User: My target is a tetratricopeptide repeat protein from an unclassified Okeania: MRRFALYQESLQACDKVLEINPNAYWAWNVRGNVLNSLMRIEEALESYNKSLEIKPDYYYAWNGRCWAFNDLQKYQEALNSCDKAIEIAPNSVWPWNNRGVSLQGLKRYDEALDSFDKAIEIDPNNQKAINNRKELLDNFKQKL

My starting design is a 71-residue minibinder: MFDFDSESDEDRDEEAEEILEEIKELLKSGKLREPSAEAEFYRLLYRLLAVLGVPNAVDQVEDEYAEAEQS

Here is the predicted structure of the unmutated complex.
Amino acid sequence: MRRFALYQESLQACDKVLEINPNAYWAWNVRGNVLNSLMRIEEALESYNKSLEIKPDYYYAWNGRCWAFNDLQKYQEALNSCDKAIEIAPNSVWPWNNRGVSLQGLKRYDEALDSFDKAIEIDPNNQKAINNRKELLDNFKQKL
Amino acid sequence: MFDFDSESDEDRDEEAEEILEEIKELLKSGKLREPSAEAEFYRLLYRLLAVLGVPNAVDQVEDEYAEAEQS
């Protein structure tokens, strides 16, 4: 698995940066992103939380928490984290997309659609948001 | 997590390997505490994540890189 090895080497690089500068909140966030991609989600949350201890308004890390909680299917915790990221940076695509996932998991489908629409309004070429919106609408079509 | 668009994955893996080698050379240089080297490491690492398809990495590369240049 070449891709897995690249993630592991990326994690090692983050750890070396953090040995030199443990207050690099951006590196804690990158570490979280790598760990979440490796499906080591509890470790990812620890890294995102460390980033937020250093810089509480670092909206990328709030979005990272939202992403991680969605993967744990803890949709209310995810929604709370995504709403914080949006409060800080309302024109960032990923918190809106991840908010849509959270709301879909909570079965709040109209609000989920609104969130995906907002993500697409911000970046019309964001394929993840486009696909999530389509999947949501396909589920409605099947239930009609 | 490893099942992305299949036709582009090999090209992205090769680019990721090149970026990672640049990161390793920067780490070996011992210059990471210099501001310009830290900014370059940040840019390379986020580019690596973007190439690997990690969500959120693309927006961060543009924002954080621009701020690093201003400082």
């Amino acid at each position: 698995m070449r891709r897995f090895a690249l993630y592991q080497e990326s994690l090692q690089a983050c750890d070396k940066v953090l040995e030199i500068n443990p207050n690099a909140y951006w590196a804690w966030n990158v570490r979280g992103n790598v760990l979440n991609s490796l499906m080591r989600i509890e470790e990812a949350l620890e890294s995102y939380n460390k980033s937020l201890e250093i810089k509480p308004d670092y909206y990328y890390a709030w979005n990272g928490r939202c992403w991680a909680f969605n993967d744990l299917q803890k949709y209310q915790e995810a929604l709370n984290s995504c709403d914080k990221a949006i409060e800080i940076a309302p024109n960032s695509v990923w918190p809106w997309n991840n908010r849509g996932v959270s709301l879909q998991g909570l079965k709040r489908y109209d609000e989920a659609l609104d969130s995906f629409d907002k993500a697409i309004e911000i970046d019309p070429n964001n394929q993840k948001a486009i696909n999530n919106r389509k999947e949501l609408l396909d589920n409605f079509k099947q239930k009609l | 997590m490893f099942d992305f668009d299949s036709e582009s994955d090999e090209d992205r893996d090769e680019e990721a390997e090149e970026i990672l080698e640049e990161i390793k050379e920067l780490l070996k240089s011992g210059k990471l505490r210099e501001p310009s080297a830290e900014a370059e490491f940040y840019r390379l690492l986020y580019r690596l994540l973007a190439v690997l398809g990690v969500p959120n990495a693309v927006d961060q590369v543009e924002d954080e890189y621009a701020e690093a240049e201003q400082s």

How does it sit?

Advisor: All structures and binding effects here are computed, not measured. The binder's first helix forms salt bridges with target R2, R3 and E9. Its second covers a hydrophobic patch including target A13, V17, W26 and V30, and its third meets target aromatics, including Y60, W67 and W94. This design is our initial baseline.

User: Binder loop residue V54 touches target Y7 and W67. How does binding shift, if at all, with V to I at position 54?

Advisor: Predicted binding hardly shifts, so the baseline stays. Isoleucine also reaches target N33, V34 and S37, without evident benefit.

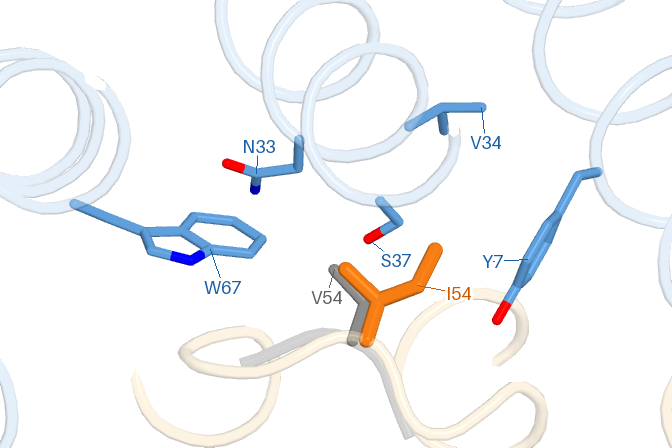
V to I at position 54 near target Y7 and W67, with the old side chain gray, the new orange and target residues blue. Only one of the repeated predictions is pictured each time, with dashes for its possible hydrogen bonds; the text follows the consensus of the predictions, so the two can differ.

User: In binder helix 3, E64 hydrogen-bonds to target Y58. Which direction does binding move with E to H at position 64?

Advisor: It stays about flat in the prediction, and the baseline stands. Histidine only grazes target Y60, suggesting the lost bond matters little.

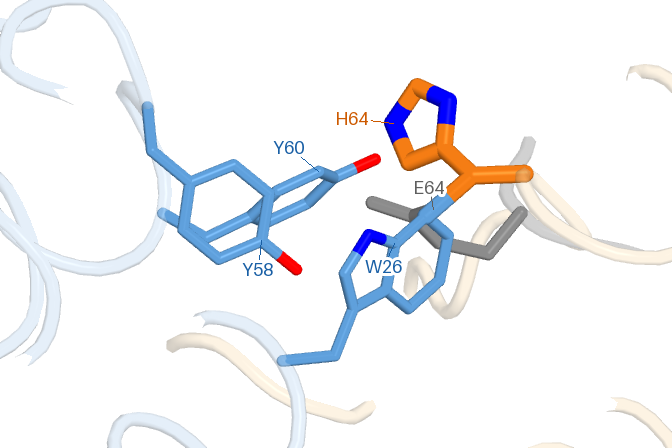
E to H at position 64, with target Y58 and Y60.

User: Binder Y42 touches target W26, binder L49 meets target V30, N33 and V34, and binder D59 meets target W94. If I introduce Y to K at position 42, L to P at position 49 and D to E at position 59, does binding go down?

Advisor: Yes, predicted binding drops, so none carries forward. No reliable bound arrangement emerges. Proline may disrupt helix 2, but its effect is not isolated.

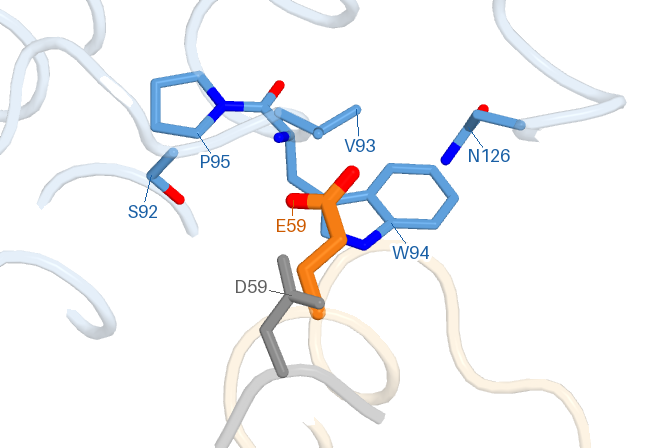
D to E at position 59, overlaid on the earlier design's pose near target S92 and W94.

User: In binder helix 2, F41 touches target A13, V17 and W26. Would F to Y at position 41, with Y to K at position 42 and D to E at position 59, raise or lower binding?

Advisor: Raise it greatly, by prediction, making this variant the baseline. The tyrosine keeps target A13 and V17 and hydrogen-bonds to the A13 backbone. The lysine still meets target W26, and the glutamate target W94. The new bond may anchor helix 2, though the three mutations share the credit. Proline now looks likelier to explain the previous loss.

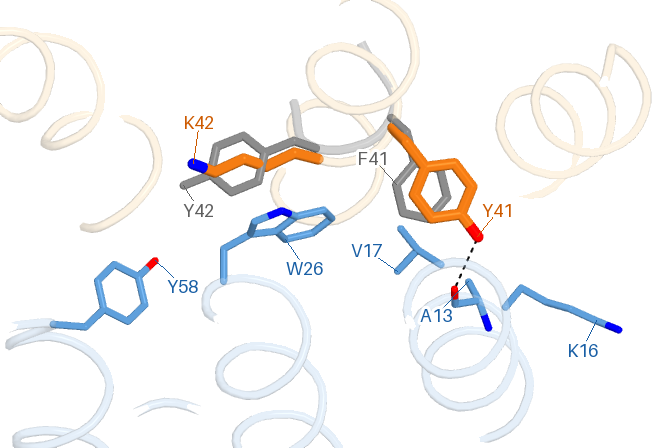
F to Y at position 41 and Y to K at position 42, with target A13, V17 and W26.

User: Given that tyrosine's contacts with target A13 and V17, does Y to K at position 41 make a weaker binder?

Advisor: Yes, a much weaker one in the model, so tyrosine stays. Lysine only brushes target V17 and W26 and lacks the backbone bond. This hydrophobic spot probably suits a ring better than a flexible, charged chain.

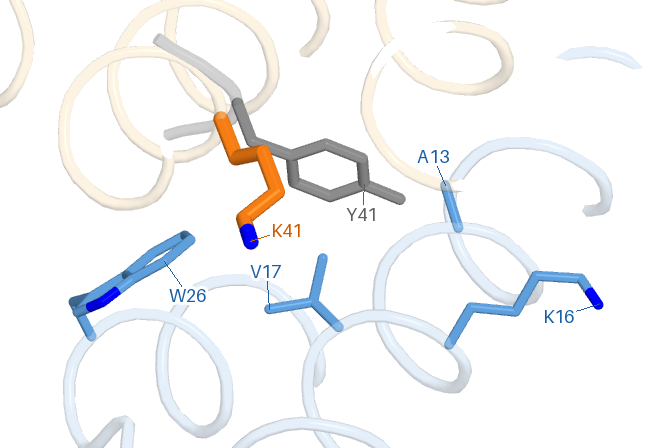
Y to K at position 41, with target A13, V17 and W26.

User: Binder E17 pairs with target R2, binder E38 hydrogen-bonds to target N21 and W26, and binder P55 touches target W67. Is a variant with E to W at position 17, E to V at position 38 and P to M at position 55 better, worse or the same?

Advisor: Far worse, as computed, and it is dropped. Tryptophan lies against target A5, L6 and E9, valine skims target W26, and methionine meets target W94. These contacts may not repay the lost salt bridge and hydrogen bonds.

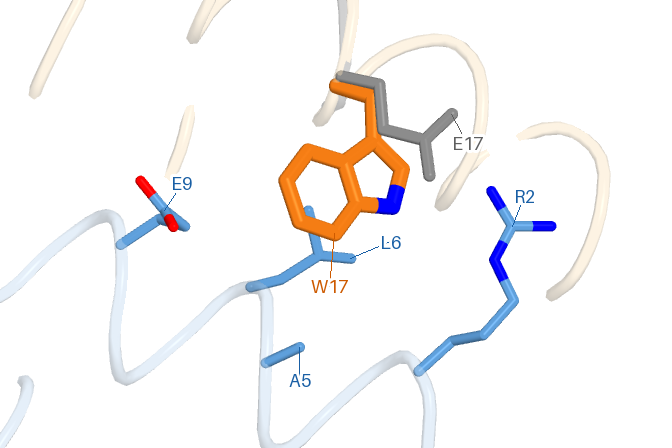
E to W at position 17, with target R2, L6 and E9.

User: In binder helix 3, Q60 hydrogen-bonds to target Y58 and touches target Y60. How does binding shift with Q to V at position 60?

Advisor: Predicted binding shifts upward, and this becomes the baseline. Valine keeps the target Y60 contact, while binder Y46 gains a hydrogen bond to target N29 and binder E59 meets target Y59. A compact nonpolar side chain may let its neighbors settle better.

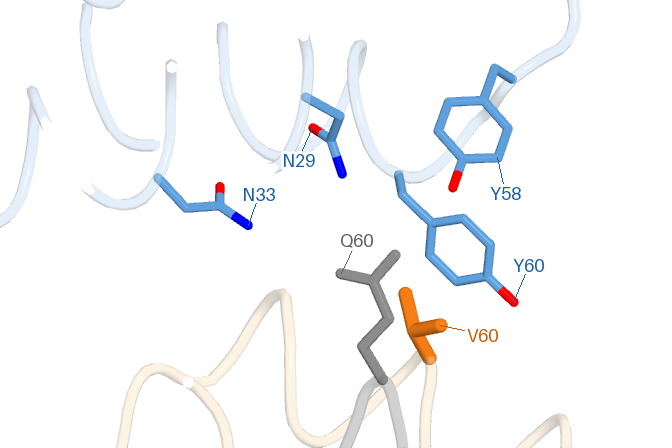
Q to V at position 60, with target N29, Y58 and Y60.

User: In binder helix 1, E14 has no consistent target contact. Which way does binding move with E to D at position 14?

Advisor: Essentially nowhere, by prediction, so glutamate stays. Aspartate forms a salt bridge with target R2, but competition from water may limit its value.

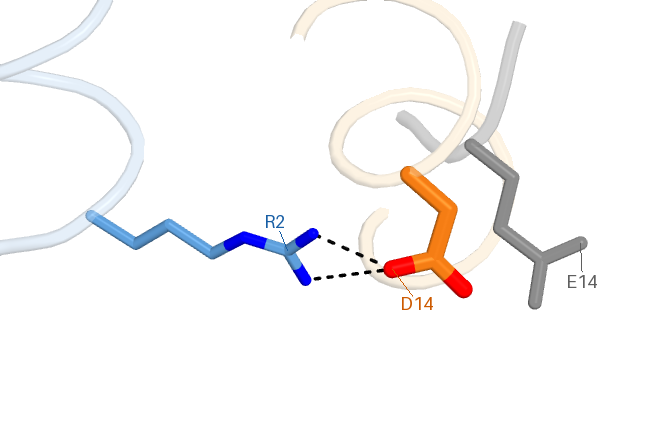
E to D at position 14, with target R2.

User: Binder D13 pairs with target R3, and binder R33 touches target I20. Binder L52 touches target R3, L6 and Y7, with a backbone hydrogen bond to R3. If I introduce D to E at position 13, R to V at position 33 and L to W at position 52, does binding go down?

Advisor: Yes, modelled binding drops sharply, so the baseline holds. Valine retains target I20, but glutamate loses the salt bridge, and tryptophan loses target Y7 and the backbone bond. A loosened hold around target R3 is a plausible cause.

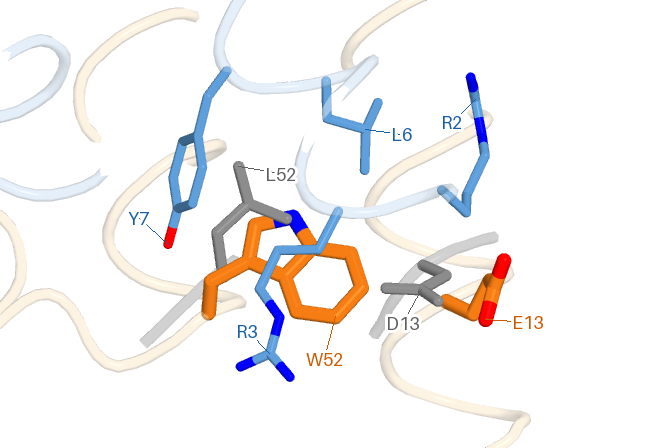
L to W at position 52 and D to E at position 13, with target R2, R3, L6 and Y7.

User: Binder V54 now touches target Y7, N33 and W67. On this baseline, would V to I at position 54 raise or lower binding?

Advisor: Neither; expected binding is about unchanged, and valine stays. Isoleucine meets the same residues, so its extra carbon seems merely tolerated.

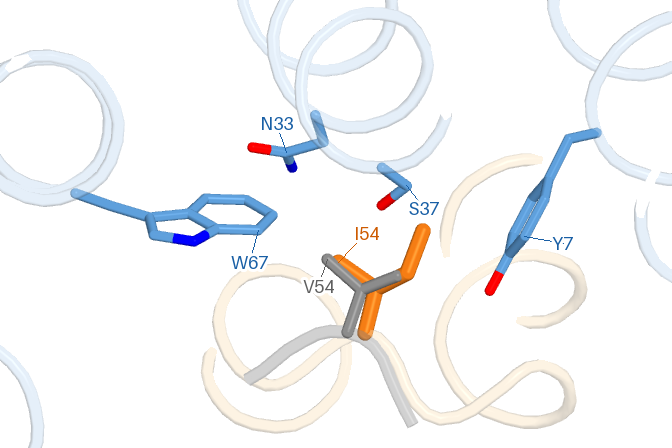
V to I at position 54, with target Y7, N33 and W67.

User: Binder D9 and R12 graze target R3, while binder L45, in helix 2, nestles against target A13, C14, W26 and V30. Do D to S at position 9, R to Y at position 12 and L to T at position 45 weaken binding?

Advisor: Yes, it is predicted to be weaker, and none is kept. Serine and tyrosine still only graze target R3. Threonine keeps just target V30, and binder Y41 and E38 each lose a hydrogen bond. Threonine may underfill the patch, though it is not tested alone.

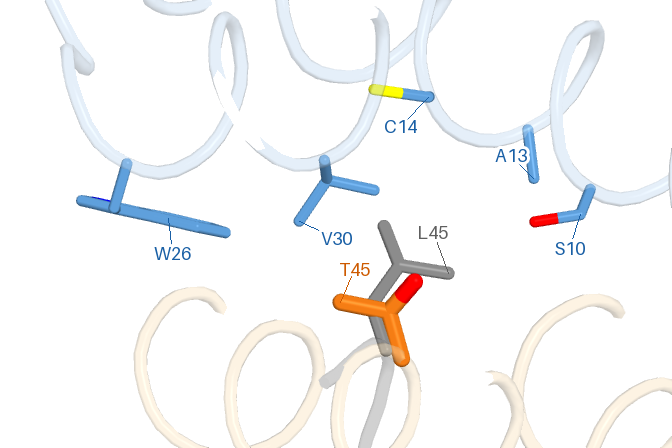
L to T at position 45, with target A13, C14, W26 and V30.

User: Binder F2 has no lasting contact, binder P55 now touches target W94, and binder N56 hydrogen-bonds to target N33 and the Y60 backbone. Is combining F to Y at position 2, P to F at position 55 and N to L at position 56 better, worse or the same?

Advisor: Worse, by prediction, so the baseline remains. Tyrosine stays unengaged, phenylalanine meets target W67 and W94, and leucine meets target N33 and W67. Leucine's side chain cannot replace asparagine's hydrogen bonds, which may contribute.

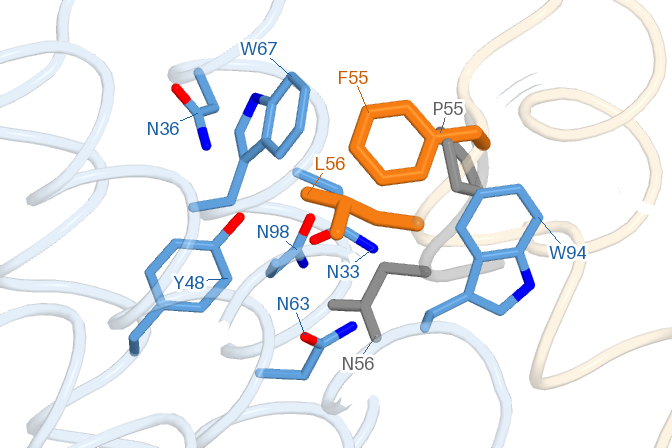
N to L at position 56 and P to F at position 55, with target N33, W67 and W94.

User: Returning to binder L45, against target A13, C14, W26 and V30, how does binding shift with L to Y at position 45?

Advisor: Computed binding shifts far downward, so leucine stays. Tyrosine adds target V17 and hydrogen bonds to the target backbone at A13 and C14, but binder Y41 loses its hold on target A13. The larger ring probably displaces its neighbor.

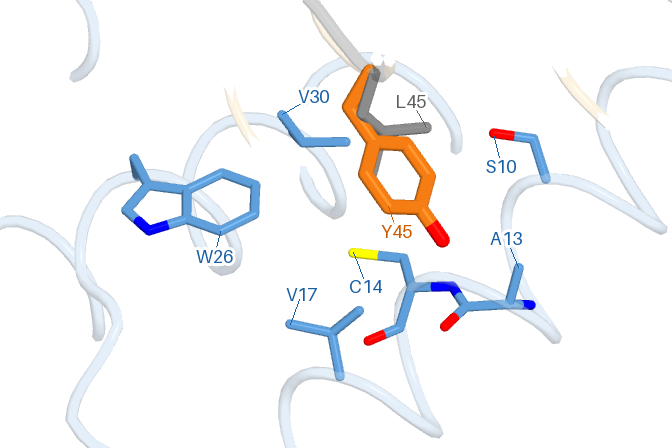
L to Y at position 45, with target A13, C14 and V17.

User: Binder I23 skims target A13, while binder L45 and L52 sit around target V30 and L6, respectively. Which direction does binding move with I to L at position 23, L to V at position 45 and L to F at position 52?

Advisor: Steeply downward in the prediction, and the variant is discarded. Its placement is too uncertain for contacts to explain why, though both leucine sites may depend on shape.

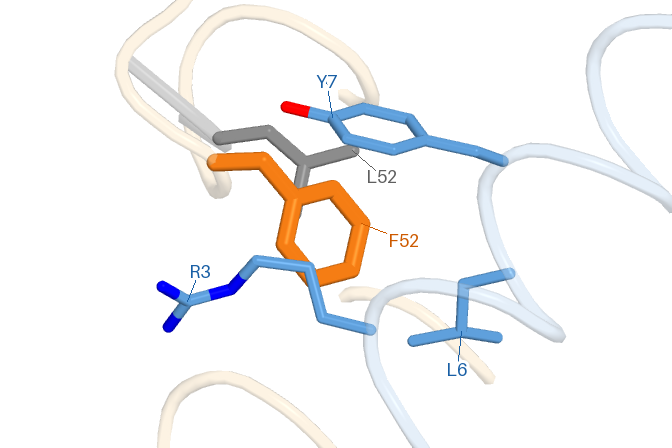
L to F at position 52, with target R3, L6 and Y7.

User: In binder helix 2, Y46 touches target W26 and V30 and hydrogen-bonds to target N29, Y58 and the W26 backbone. Binder L49 touches target V30 and V34, and binder V54 target Y7, N33 and W67. If I introduce Y to S at position 46, L to A at position 49 and V to I at position 54, does binding go down?

Advisor: Yes, predicted binding falls greatly, so none is adopted. Serine has no stable partner, alanine scarcely reaches target V30, and isoleucine trades target Y7 for V34. Since isoleucine alone is neutral, the shortened side chains are the likelier causes.

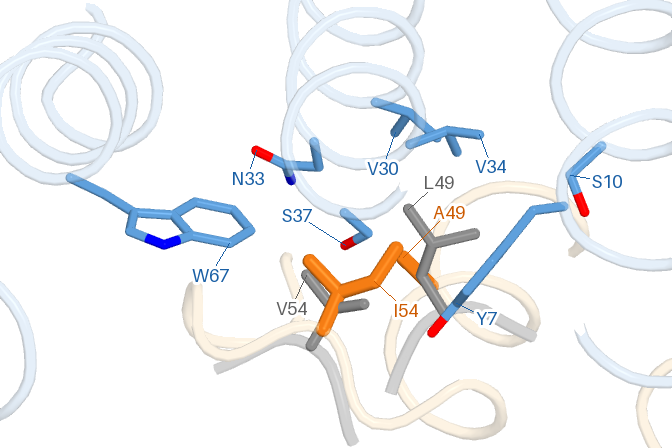
V to I at position 54 and L to A at position 49, with target V30, V34 and W67.

User: Given binder Y46's network around target W26, would Y to T at position 46 alone raise or lower binding?

Advisor: Lower it greatly, according to the model, so tyrosine stays. Threonine makes no consistent contact, probably being too short to supply the ring's packing or reach its hydrogen-bond partners.

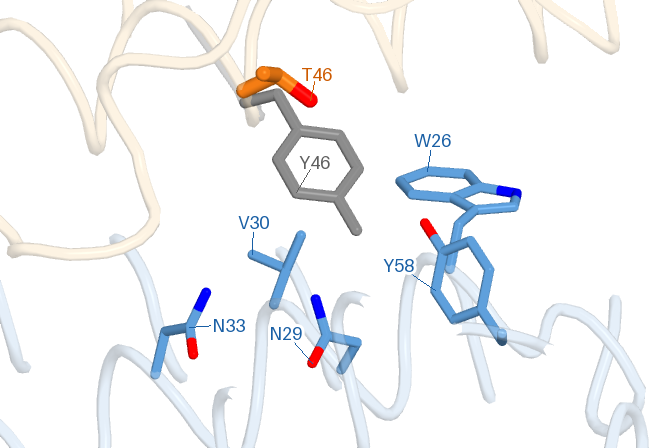
Y to T at position 46, with target W26, N29, V30 and Y58.

User: Binder A16 touches target L6, binder L32 target I20, and binder L52 target R3, L6 and Y7. Is combining A to Y at position 16, L to I at position 32 and L to E at position 52 better, worse or the same?

Advisor: Far worse, by prediction, and the baseline stands. There is no dependable pose to explain it, though added bulk and charge beside the nonpolar target L6 could both hurt.

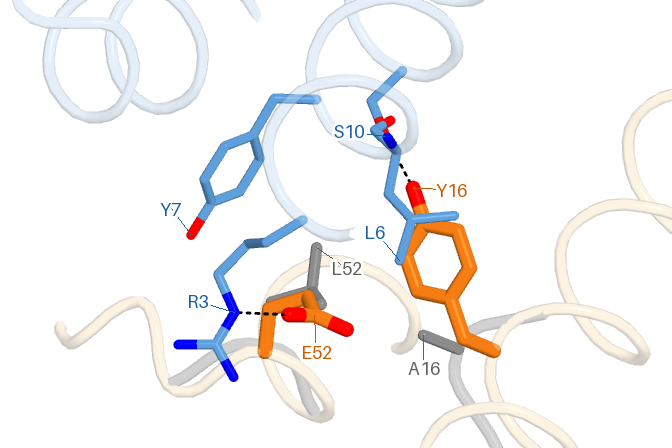
L to E at position 52 and A to Y at position 16, with target R3, L6 and Y7.

User: Which design is best overall?

Advisor: The one carrying Y41, K42, E59 and V60, which has a confidently modelled interface and far better predicted binding than the start: MFDFDSESDEDRDEEAEEILEEIKELLKSGKLREPSAEAEYKRLLYRLLAVLGVPNAVEVVEDEYAEAEQS

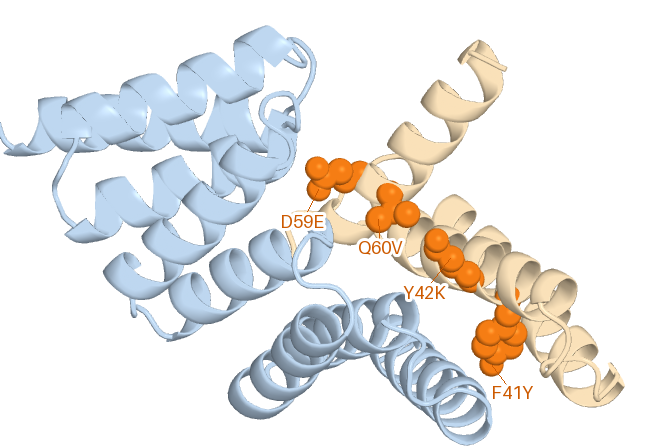
The final complex, with the target pale blue, the binder pale orange and side chains differing from the start as orange spheres.

User: What does this target want from a binder?

Advisor: The predictions favor a closely fitted helix 2, with tyrosines at binder positions 41 and 46 that both pack and hydrogen-bond, and a medium-sized leucine at 45. In helix 3, they prefer valine to glutamine at 60. K42 and E59 come with the large gain, but their separate roles are unknown.

Less certainly, because these mutations come in groups, they favor keeping leucines at binder positions 49 and 52, D13 and E17 facing the target's arginines, and hydrogen-bonding E38 and N56. Positions 14, 54 and 64 tolerate the substitutions tried.

They disfavor lysine at 41, a bulky ring at 45, short side chains at 46 and probably proline within helix 2. Extra contacts alone do not ensure stronger predicted binding, especially when they cost a neighbor its own.